How does an antibody grip a surface crowded with carboxylates? This site, on a DUF6985 domain-containing protein from an unclassified Nostoc, mixes glutamates and aspartates with basic and hydrophobic side chains. Burying a charge costs water contacts that the binder has to repay. The structures and binding effects that follow all come from computation, and none is measured.

The target: MKPDTLEKVLATLRTDNFGAIEASIYFAKFDKNVRLAVDKELDAYDKRCIQTFFAWGETLFTKLQQASFQYYQAHLDSIGEPIEIASAEIWNHCQPMNIHFLSSQQDSLSTFIDVELECDWEIEHGMQWLVKNTDELVFVAPYNGHADPDCKLDLSWWNFA

The starting antibody Fv: VH: QVQLQQPGAELVKPGASVKMSCKASGYTFYPHLITWVKQRPGQGLEWIGDIITDKGKTNYNEKFKSKATLTVDTSSSTAYMQLRSLTSEDSAVYYCARSPEGSFSSRGLMYYWGQGTSVTVSS VL: DIVLTQSPVSLAVSLGQRATISCRASESVVYFGDTFLYWYQQKPGQAPKLLIYRASKLASGIPARFSGSGSRTDFTLTIHPVEADDVATYYCQQYVDDITTFGGGTKLEIK

Modelled complex:
Amino acid sequence: MKPDTLEKVLATLRTDNFGAIEASIYFAKFDKNVRLAVDKELDAYDKRCIQTFFAWGETLFTKLQQASFQYYQAHLDSIGEPIEIASAEIWNHCQPMNIHFLSSQQDSLSTFIDVELECDWEIEHGMQWLVKNTDELVFVAPYNGHADPDCKLDLSWWNFA
Amino acid sequence: QVQLQQPGAELVKPGASVKMSCKASGYTFYPHLITWVKQRPGQGLEWIGDIITDKGKTNYNEKFKSKATLTVDTSSSTAYMQLRSLTSEDSAVYYCARSPEGSFSSRGLMYYWGQGTSVTVSS
Amino acid sequence: DIVLTQSPVSLAVSLGQRATISCRASESVVYFGDTFLYWYQQKPGQAPKLLIYRASKLASGIPARFSGSGSRTDFTLTIHPVEADDVATYYCQQYVDDITTFGGGTKLEIK
């Protein structure tokens, strides 16, 4: 089953082993069902985020490809290794693993969708995409388990957004 | 790059306590788990517990709750493990290792390890 | 707790041949379609070194002659071709419920 609509995502709701609520959401770009971590109940904001996620299109993925490739290049430079992956191949070397919906204190009208990816070039931290609405990159960097849509963390020099 | 420094050896008497350190140095993006692992001579690896480096929240293997206490000094980037009421069963090498905190994809992954502290309990 | 059982306890393999090490979990280590099973190499007097993460993915700097495979509860580490530098003890590890467990280890020797 591919939970590719709001109603299908809602039908996958369950409680994990630690009492947190989770769901399954289909990530079409990767042909993969991905874990969606949620609070105690999906609220109207969460439902808006699910619908925004399904509205993501190729304009966004072009931006994400460019930013993700820049992260890859910077990581290789930092360890003194030559580039071996072309920009067009980047999706073969990473995949989404987990999704959160984040609330902004500064912008309550926008949606903020946080994607954790594993990636072949940095296995400890992987990669983070924090996307505002359907087309704005807030954060593309090594994964930060405590993502902040208001960008209060001092990690700006590793942010390729 | 990232290093976890541990003292090489400790010789201690039965009934005493020992406190060993795991000092992190090098590049650090985010808070981590510091995980402690026991290995008796000629035996396998046994998980003791872990501690989050910025909050000090601990998670223990039930077998070790009465034996080990994990702490962290964030100002010096040093995690500590204290073993109490030492017996010959506590003679082992004790490793620290680092895991990302909060990651779903890298949960339980231990890429960086200390060299281990060899504890010998003898009278 | 999830118990990991490795087999064999030890094996001897000729240089250039294939070594196969098994790890069996008492419960599934799959969560949301992803497998949380890791392999480590430990040489005498050294700390463990990560070889394989999430059952089948090669860690940075690890030669391609190491590979991992398996599903749900049954996992295999394969070394082909075996080289002299591969003399070590190999451990599997899981982390599904905030609890780390290790397999008992498998010692590899050269014939």
């Amino acid at each position: 089953m591919k939970p590719d609509t709001l109603e299908k995502v809602l039908a996958t709701l369950r409680t994990d082993n630690f009492g947190a609520i989770e769901a399954s959401i289909y990530f079409a770009k990767f042909d993969k069902n991905v874990r969606l971590a949620v609070d105690k109940e999906l609220d109207a904001y969460d439902k808006r985020c699910i619908q925004t996620f399904f509205a993501w299109g190729e304009t966004l993925f072009t931006k994400l490809q460019q930013a993700s490739f820049q992260y890859y290049q910077a990581h290789l430079d930092s360890i003194g290794e030559p580039i071996e992956i072309a920009s067009a191949e980047i999706w073969n070397h990473c995949q989404p693993m987990n999704i959160h919906f984040l609330s902004s204190q500064q912008d309550s009208l926008s949606t903020f969708i946080d994607v954790e990816l594993e990636c072949d070039w940095e296995i400890e931290h992987g990669m983070q995409w924090l996307v505002k609405n359907t087309d704005e990159l807030v954060f593309v960097a090594p994964y930060n388990g405590h993502a902040d849509p208001d960008c209060k963390l001092d990690l700006s020099w590793w942010n390729f957004a | 790059q990232v290093q976890l420094q541990q003292p090489g050896a400790e010789l201690v008497k039965p009934g005493a306590s020992v406190k060993m350190s795991c000092k992190a140095s090098g590049y650090t993006f985010y808070p981590h788990l510091i995980t402690w692992v026991k290995q008796r001579p000629g035996q396998g690896l046994e998980w003791i517990g872990d501690i989050i480096t910025d909050k000090g929240k601990t998670n223990y293997n039930e077998k070790f709750k009465s034996k080990a206490t994990l702490t962290v000094d964030t100002s010096s980037s040093t995690a500590y493990m204290q073993l109490r009421s030492l017996t010959s069963e506590d003679s082992a090498v004790y490793y620290c290792a680092r895991s990302p905190e909060g990651s779903f994809s890298s949960r339980g992954l231990m890429y960086y390890w200390g060299q281990g502290t060899s504890v010998t309990v003898s009278s | 707790d999830i118990v990991l059982t490795q087999s064999p306890v030890s094996l001897a393999v000729s240089l250039g041949q294939r070594a196969t090490i098994s790890c069996r979990a008492s419960e599934s280590v799959v969560y949301f379609g992803d497998t949380f099973l890791y392999w480590y190499q430990q040489k005498p007097g050294q700390a463990p070194k990560l070889l394989i993460y999430r059952a089948s993915k090669l860690a940075s700097g690890i030669p391609a002659r190491f590979s991992g495979s398996g599903s749900r509860t049954d996992f295999t580490l394969t070394i082909h071709p075996v080289e002299a530098d591969d003399v070590a003890t190999y451990y599997c590890q899981q982390y599904v419920d905030d609890i780390t467990t290790f397999g008992g280890g498998t010692k590899l020797e050269i014939k």

Numbering runs sequentially along each chain. Antibody residues carry VH or VL, and all others are the target's. At the outset, CDR-H3 reaches Met97, Glu116 and Glu124, CDR-H1 lies near Pro142, and VL contributes salt bridges and aromatic contacts. Each mutant is built on the running best and compared with it.

## Mutant 1: two aromatics

VH S103W with VL Y53F is computed to be unfavorable. VH Ser103 hydrogen-bonds to Glu116, whereas tryptophan lies against Glu116, Glu118 and Tyr143. VL 53 touches Ile123 either way. The antibody repositions, gaining Phe18 and loosening at Pro142. Covering carboxylates with a bulky ring may be costly, and we keep the start.

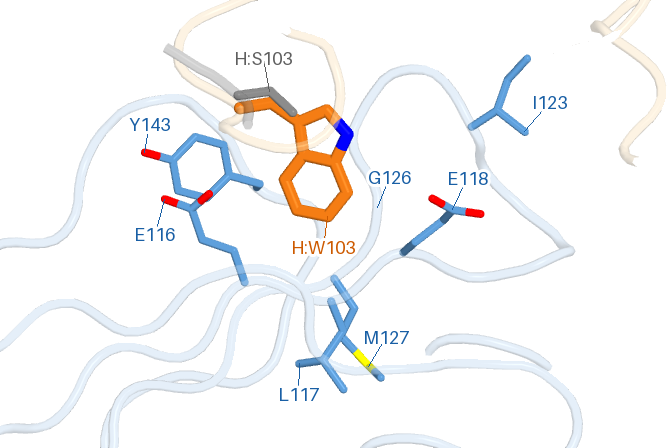
VH S103W near Glu116, Glu118 and Tyr143, with the old side chain gray, the new one orange and target residues blue. Here and below, any dashes link polar atoms that lie close in one sampled model; the discussion ignores those that don't recur across predictions.

## Mutant 2: charge and rings

VH F104K/L109R with VL F32T/D98E is computed to be strongly unfavorable, and no reliable complex emerges. Both phenylalanines originally touch Arg35, with VH Phe104 also covering Met97 and Asn98. Losing both rings while putting lysine near an arginine could explain it, though no substitution is isolated.

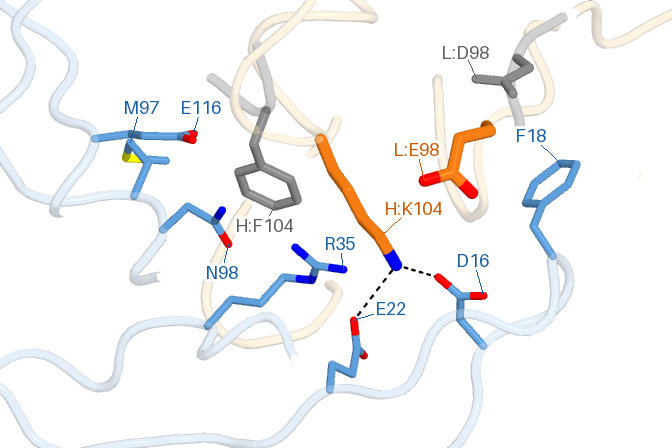
VH F104K and VL D98E near Phe18, Arg35, Met97 and Asn98.

## Mutant 3: across three loops

The combination of VH F29I/P100E/S103D and VL D34Q is also computed to be strongly unfavorable. Its placement is too uncertain to give new contacts. VH Pro100 originally rests against Glu124, so a glutamate there might be repelled, but any of these substitutions could contribute.

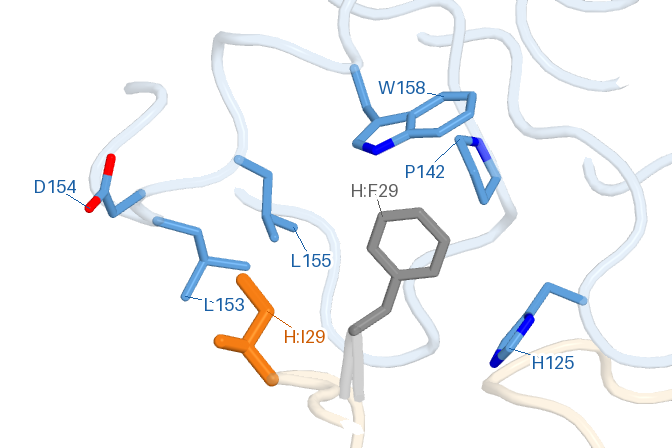
VH F29I overlaid on the earlier pose, near His125, Pro142 and Trp158.

## Mutant 4: beside Met97

VH S105A with VL D34T is computed to be favorable and becomes the running best. VH Ala105 gives up serine's side-chain hydrogen bond to Glu116 but keeps the backbone one. VL Thr34 gives up the salt bridge to Lys32. Both still touch Met97, which plausibly prefers these less polar neighbors.

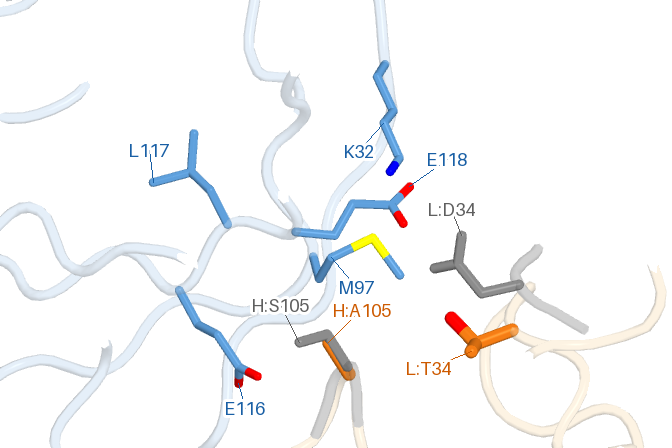
VH S105A and VL D34T near Lys32, Met97 and Glu116.

## Mutant 5: tyrosines and aspartates

Next comes VH Y30S/S103D/F104Y with VL G33D, computed to be favorable and carried forward. VH Ser30 abandons the tyrosine's contacts around Pro142, and the antibody resettles with VH Leu33, Asp50 and Ile52 against Phe18. VL Asp33 reaches Lys32 and bonds to the Asn33 backbone, where glycine made no lasting contact.

VH Tyr104 keeps Arg35 and Asn98 but leaves Met97. VH Asp103 now bonds to Glu116 through its backbone, despite their like charges. Mutant 3 had that aspartate too, so context seems to matter. Phe18 contact also appeared in mutant 1 and cannot guarantee a gain.

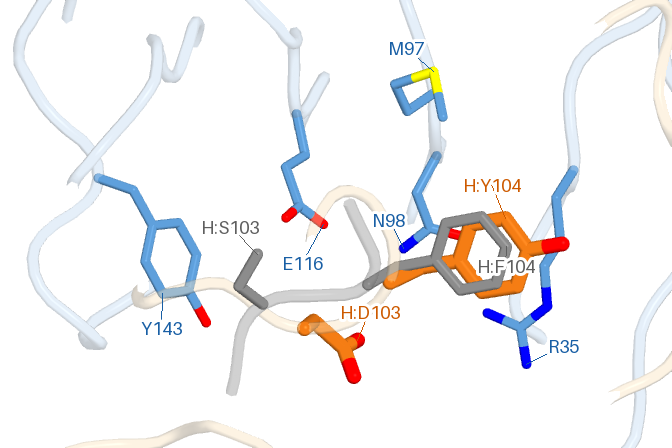
VH F104Y/S103D near Arg35, Asn98 and Glu116.

## Mutant 6: reshaping CDR-L1

VH S30N with VL Y31L/T35I/F36W is computed to be favorable, giving a new running best. VL Trp36 reaches Met97, which phenylalanine did not hold, and a broad ring suits that flexible, sulfur-bearing side chain. VL Leu31 forfeits hydrogen bonds to Arg14 and Glu22, VL Ile35 makes no lasting contact, and VH Asn30 grazes the Asn144 loop. Elsewhere, VH Arg107 pairs with Asp16 and VH Asp103 bonds to Asn98. The credit belongs to the set.

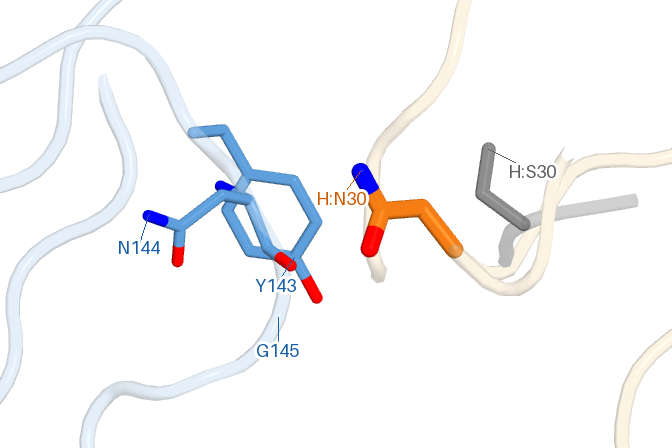
VH S30N beside Tyr143, Asn144 and Gly145.

## Mutant 7: ring size

VH N30S/Y104W is computed to be neutral, so mutant 6 stays. VH Trp104 keeps the tyrosine's contacts and adds Met97, while VH Ser30 leaves the target. The VH Arg107 bridge to Asp16 disappears, so gains and losses may cancel.

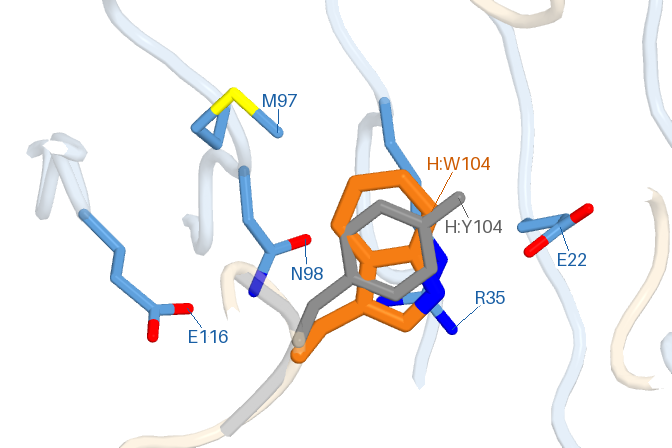
VH Y104W near Arg35, Met97 and Asn98.

## Mutant 8: around Ile123

For VH L109V with VL Y53W, the computed effect is negligible. VH Val109 loses a faint touch on Ile123, while VL Trp53 keeps that residue and extends to Glu118. The extra surface brings no evident benefit.

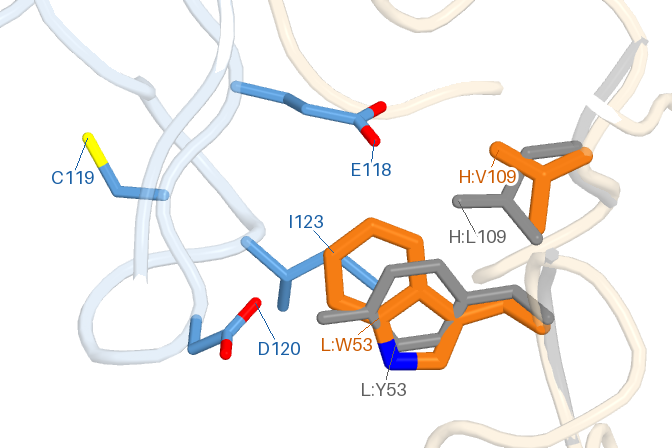
VL Y53W and VH L109V near Glu118 and Ile123.

## Mutant 9: facing Glu124

VH N30G/E101L is computed to be neutral. Leucine removes the like-charge pairing of VH Glu101 with Glu124, but also its hydrogen bond to His125, and VH Gly30 loses a marginal contact. The backbone-to-backbone bond with Glu124 survives, and may matter more than the side chain.

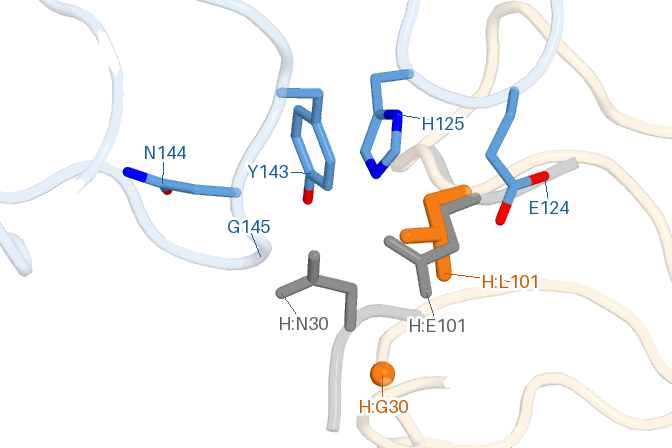
VH E101L/N30G near Glu124, His125 and Asn144.

## Mutant 10: along the strand

VH N30I/E101N/A105F with VL K57Q is computed to be unfavorable and is set aside. VH Phe105 touches Met97 and Glu118, but VH 103, 104 and 105 all lose their backbone bonds to Glu116. VL Gln57 drops the Asp120 salt bridge, VH Asn101 loses His125, and VH Ile30 sits free. The rigid ring may pry CDR-H3 off the strand, though the lost bridge could also count.

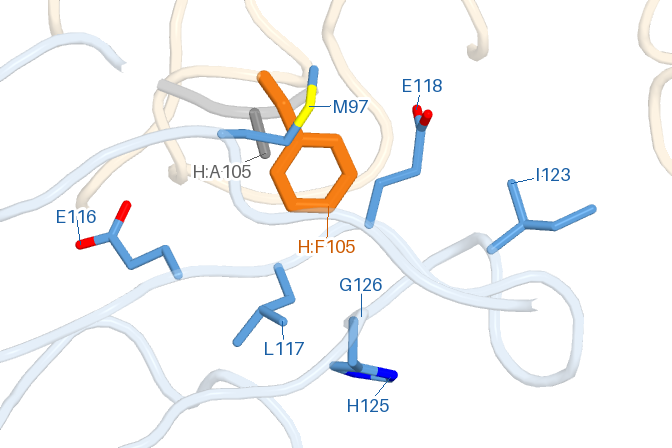
VH A105F near Met97, Glu116 and Glu118.

## Mutant 11: amide side chains

Together, VH N30S/I34M/E101N and VL L31Q are computed to be neutral. VH Asn101 preserves the glutamate's bonds to Glu124 and His125 without its charge. VH Ser30 and VL Gln31 only brush the target, and VH Met34 stays clear. VH Arg98 loses its bridge to Glu124, perhaps offset by new packing at Ile123 and Glu124.

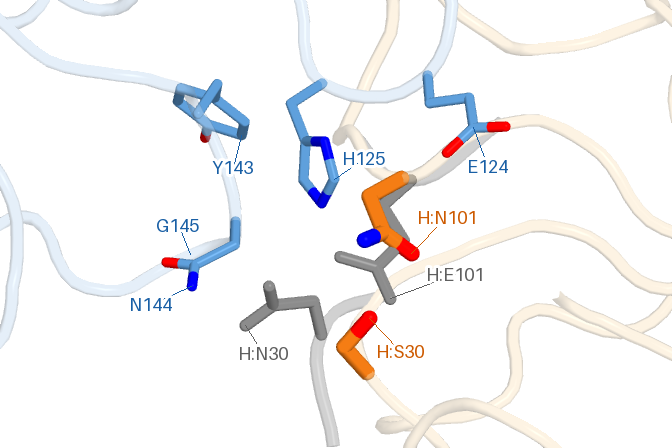
VH E101N/N30S near Glu124, His125 and Asn144.

## Mutant 12: a smaller set

VH I34M/E101N alone likewise gives no computed change. VH Asn101 again holds Glu124 and His125, and this time the VH Arg98 bridge remains. Relieving the like-charge pairing apparently buys little, and the asparagine looks an unlikely cause of mutant 10's setback.

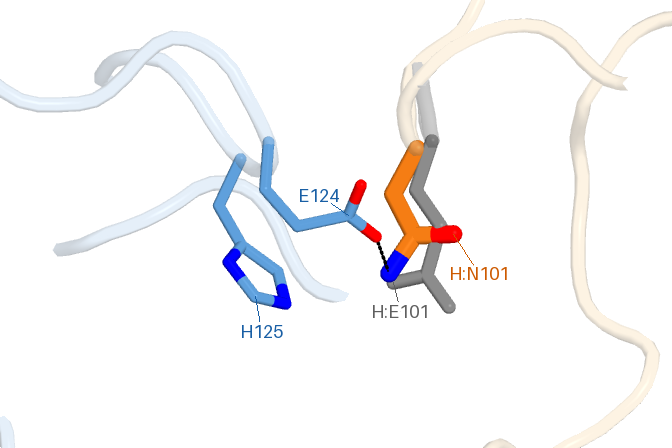
VH E101N beside Glu124 and His125.

## Mutant 13: three charges

VH R98Y/A105L/R107T with VL D33N is computed to be strongly unfavorable, with no dependable binding geometry. The substitutions remove the arginines paired with Glu124 and Asp16 and neutralize the aspartate beside Lys32. Each bridge has lapsed separately without penalty, so their joint loss or the altered loop may be responsible.

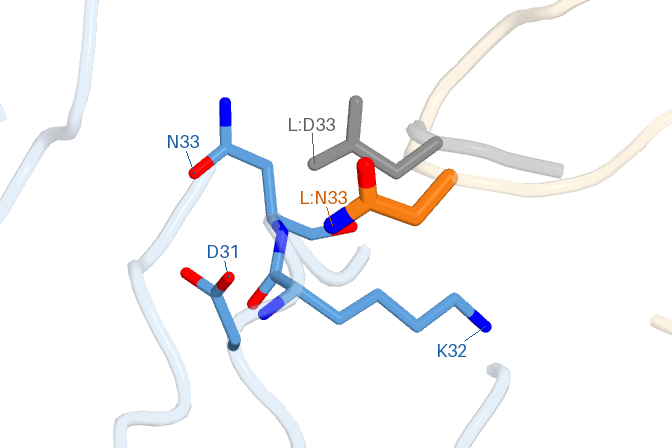
VL D33N overlaid on the earlier pose, near Asp31, Lys32 and Asn33.

## Mutant 14: proline and tryptophan

The pairing of VH L109P and VL L31W is computed to be neutral. VL Trp31 skims Arg14 just as leucine does, and VH Pro109 loses touch with Ile123. VH Asn30 gains backbone partners at Tyr143 and Gly145 while bonds to Asp16 and Asn17 lapse, possibly an even trade.

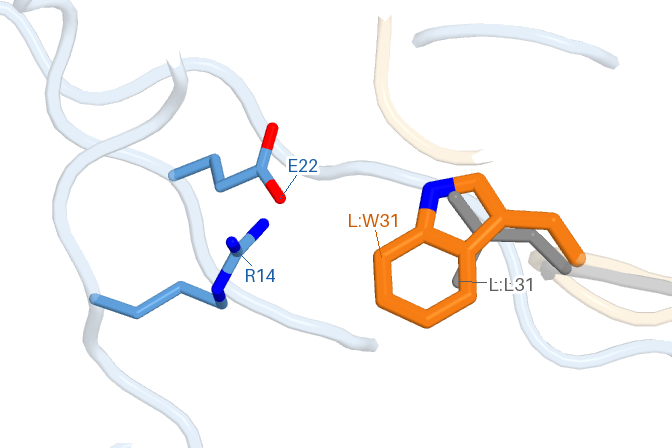
VL L31W near Arg14 and Glu22.

## Mutant 15: conservative swaps

With VH N30S/I52L/L109M and VL V30I, the computed result is essentially unchanged. VH Leu52 meets Phe18 as isoleucine does, suggesting either aliphatic shape serves. The other positions have faint contacts or none, before and after.

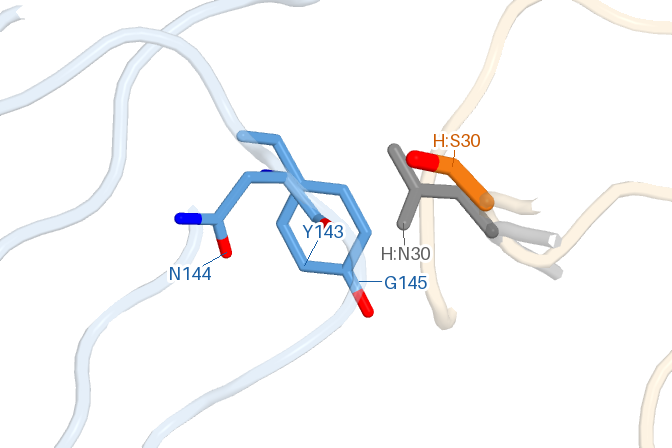
VH N30S beside Tyr143, Asn144 and Gly145.

## Mutant 16: methionine and threonine

VH K57V/E101T/A105M/Y112N is computed to be neutral. VH Met105 extends to Leu117 and Gly126 while keeping the Glu116 backbone bond, so a flexible chain seems to fit where phenylalanine did not. VH Thr101 trades His125 for further bonding to Glu124, which VH Asn112 releases. VH Val57 still touches Phe18.

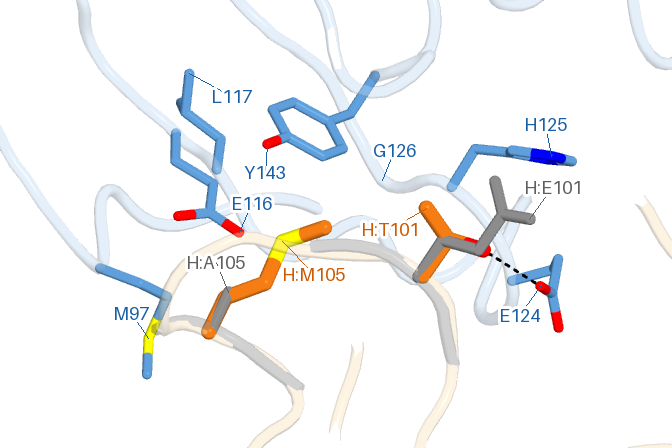
VH A105M/E101T near Met97, Glu116, Leu117 and Glu124.

## Mutant 17: two glycines

VH N30G with VL S60G is computed to be neutral. VH Gly30 loses its light touch on the Asn144 loop, VL 60 still grazes Ile123, and VH Glu101 loses its His125 bond. Both substituted positions appear peripheral.

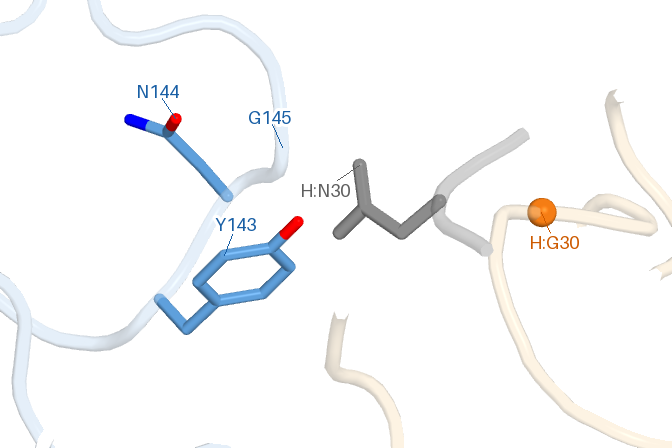
VH N30G beside Tyr143, Asn144 and Gly145.

## What the target asks for

The overall best is mutant 6, computed to be far more favorable than the start, with a confidently predicted interface. It carries VH Y30N/S103D/F104Y/S105A and VL Y31L/G33D/D34T/T35I/F36W.

Its sequence: VH: QVQLQQPGAELVKPGASVKMSCKASGYTFNPHLITWVKQRPGQGLEWIGDIITDKGKTNYNEKFKSKATLTVDTSSSTAYMQLRSLTSEDSAVYYCARSPEGDYASRGLMYYWGQGTSVTVSS VL: DIVLTQSPVSLAVSLGQRATISCRASESVVLFDTIWLYWYQQKPGQAPKLLIYRASKLASGIPARFSGSGSRTDFTLTIHPVEADDVATYYCQQYVDDITTFGGGTKLEIK

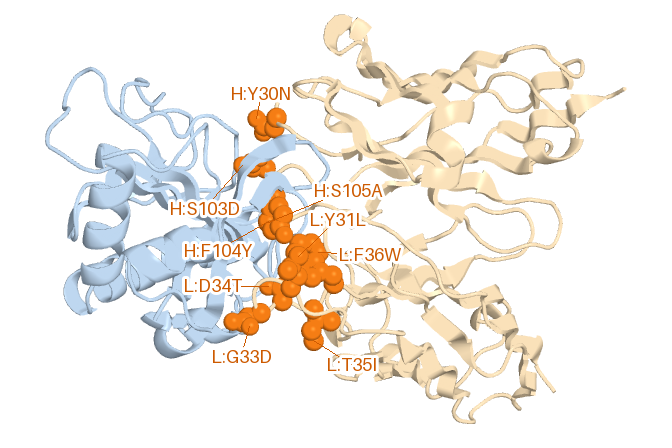
The whole final complex, target pale blue and binder pale orange, with side chains that differ from the start as orange spheres.

The predictions favor a CDR-H3 whose backbone bonds to Glu116 from VH 103 to 105 and to Glu124 from VH 101. They favor aromatic rings at VH 104 and VL 32 against Arg35, and low-polarity surface around Met97: alanine or methionine at VH 105, threonine at VL 34 and tryptophan at VL 36. Phe18 takes aliphatic packing from VH 33 and 52, and Ile123 takes rings from VH 111 and VL 53.

Around that core, the favored design sets VH Arg98, VH Arg107, VL Arg54 and VL Lys57 against Glu124, Asp16, Glu118 and Asp120, with VL Asp33 beside Lys32. VH 30, VH 109, VL 31 and the VH 101 side chain tolerate variety.

The warnings come from combined substitutions and so remain inferences. The predictions argue against bulky rings at VH 103 or 105, an acid at VH 100, losing both aromatics at Arg35, and stripping several charged partners at once.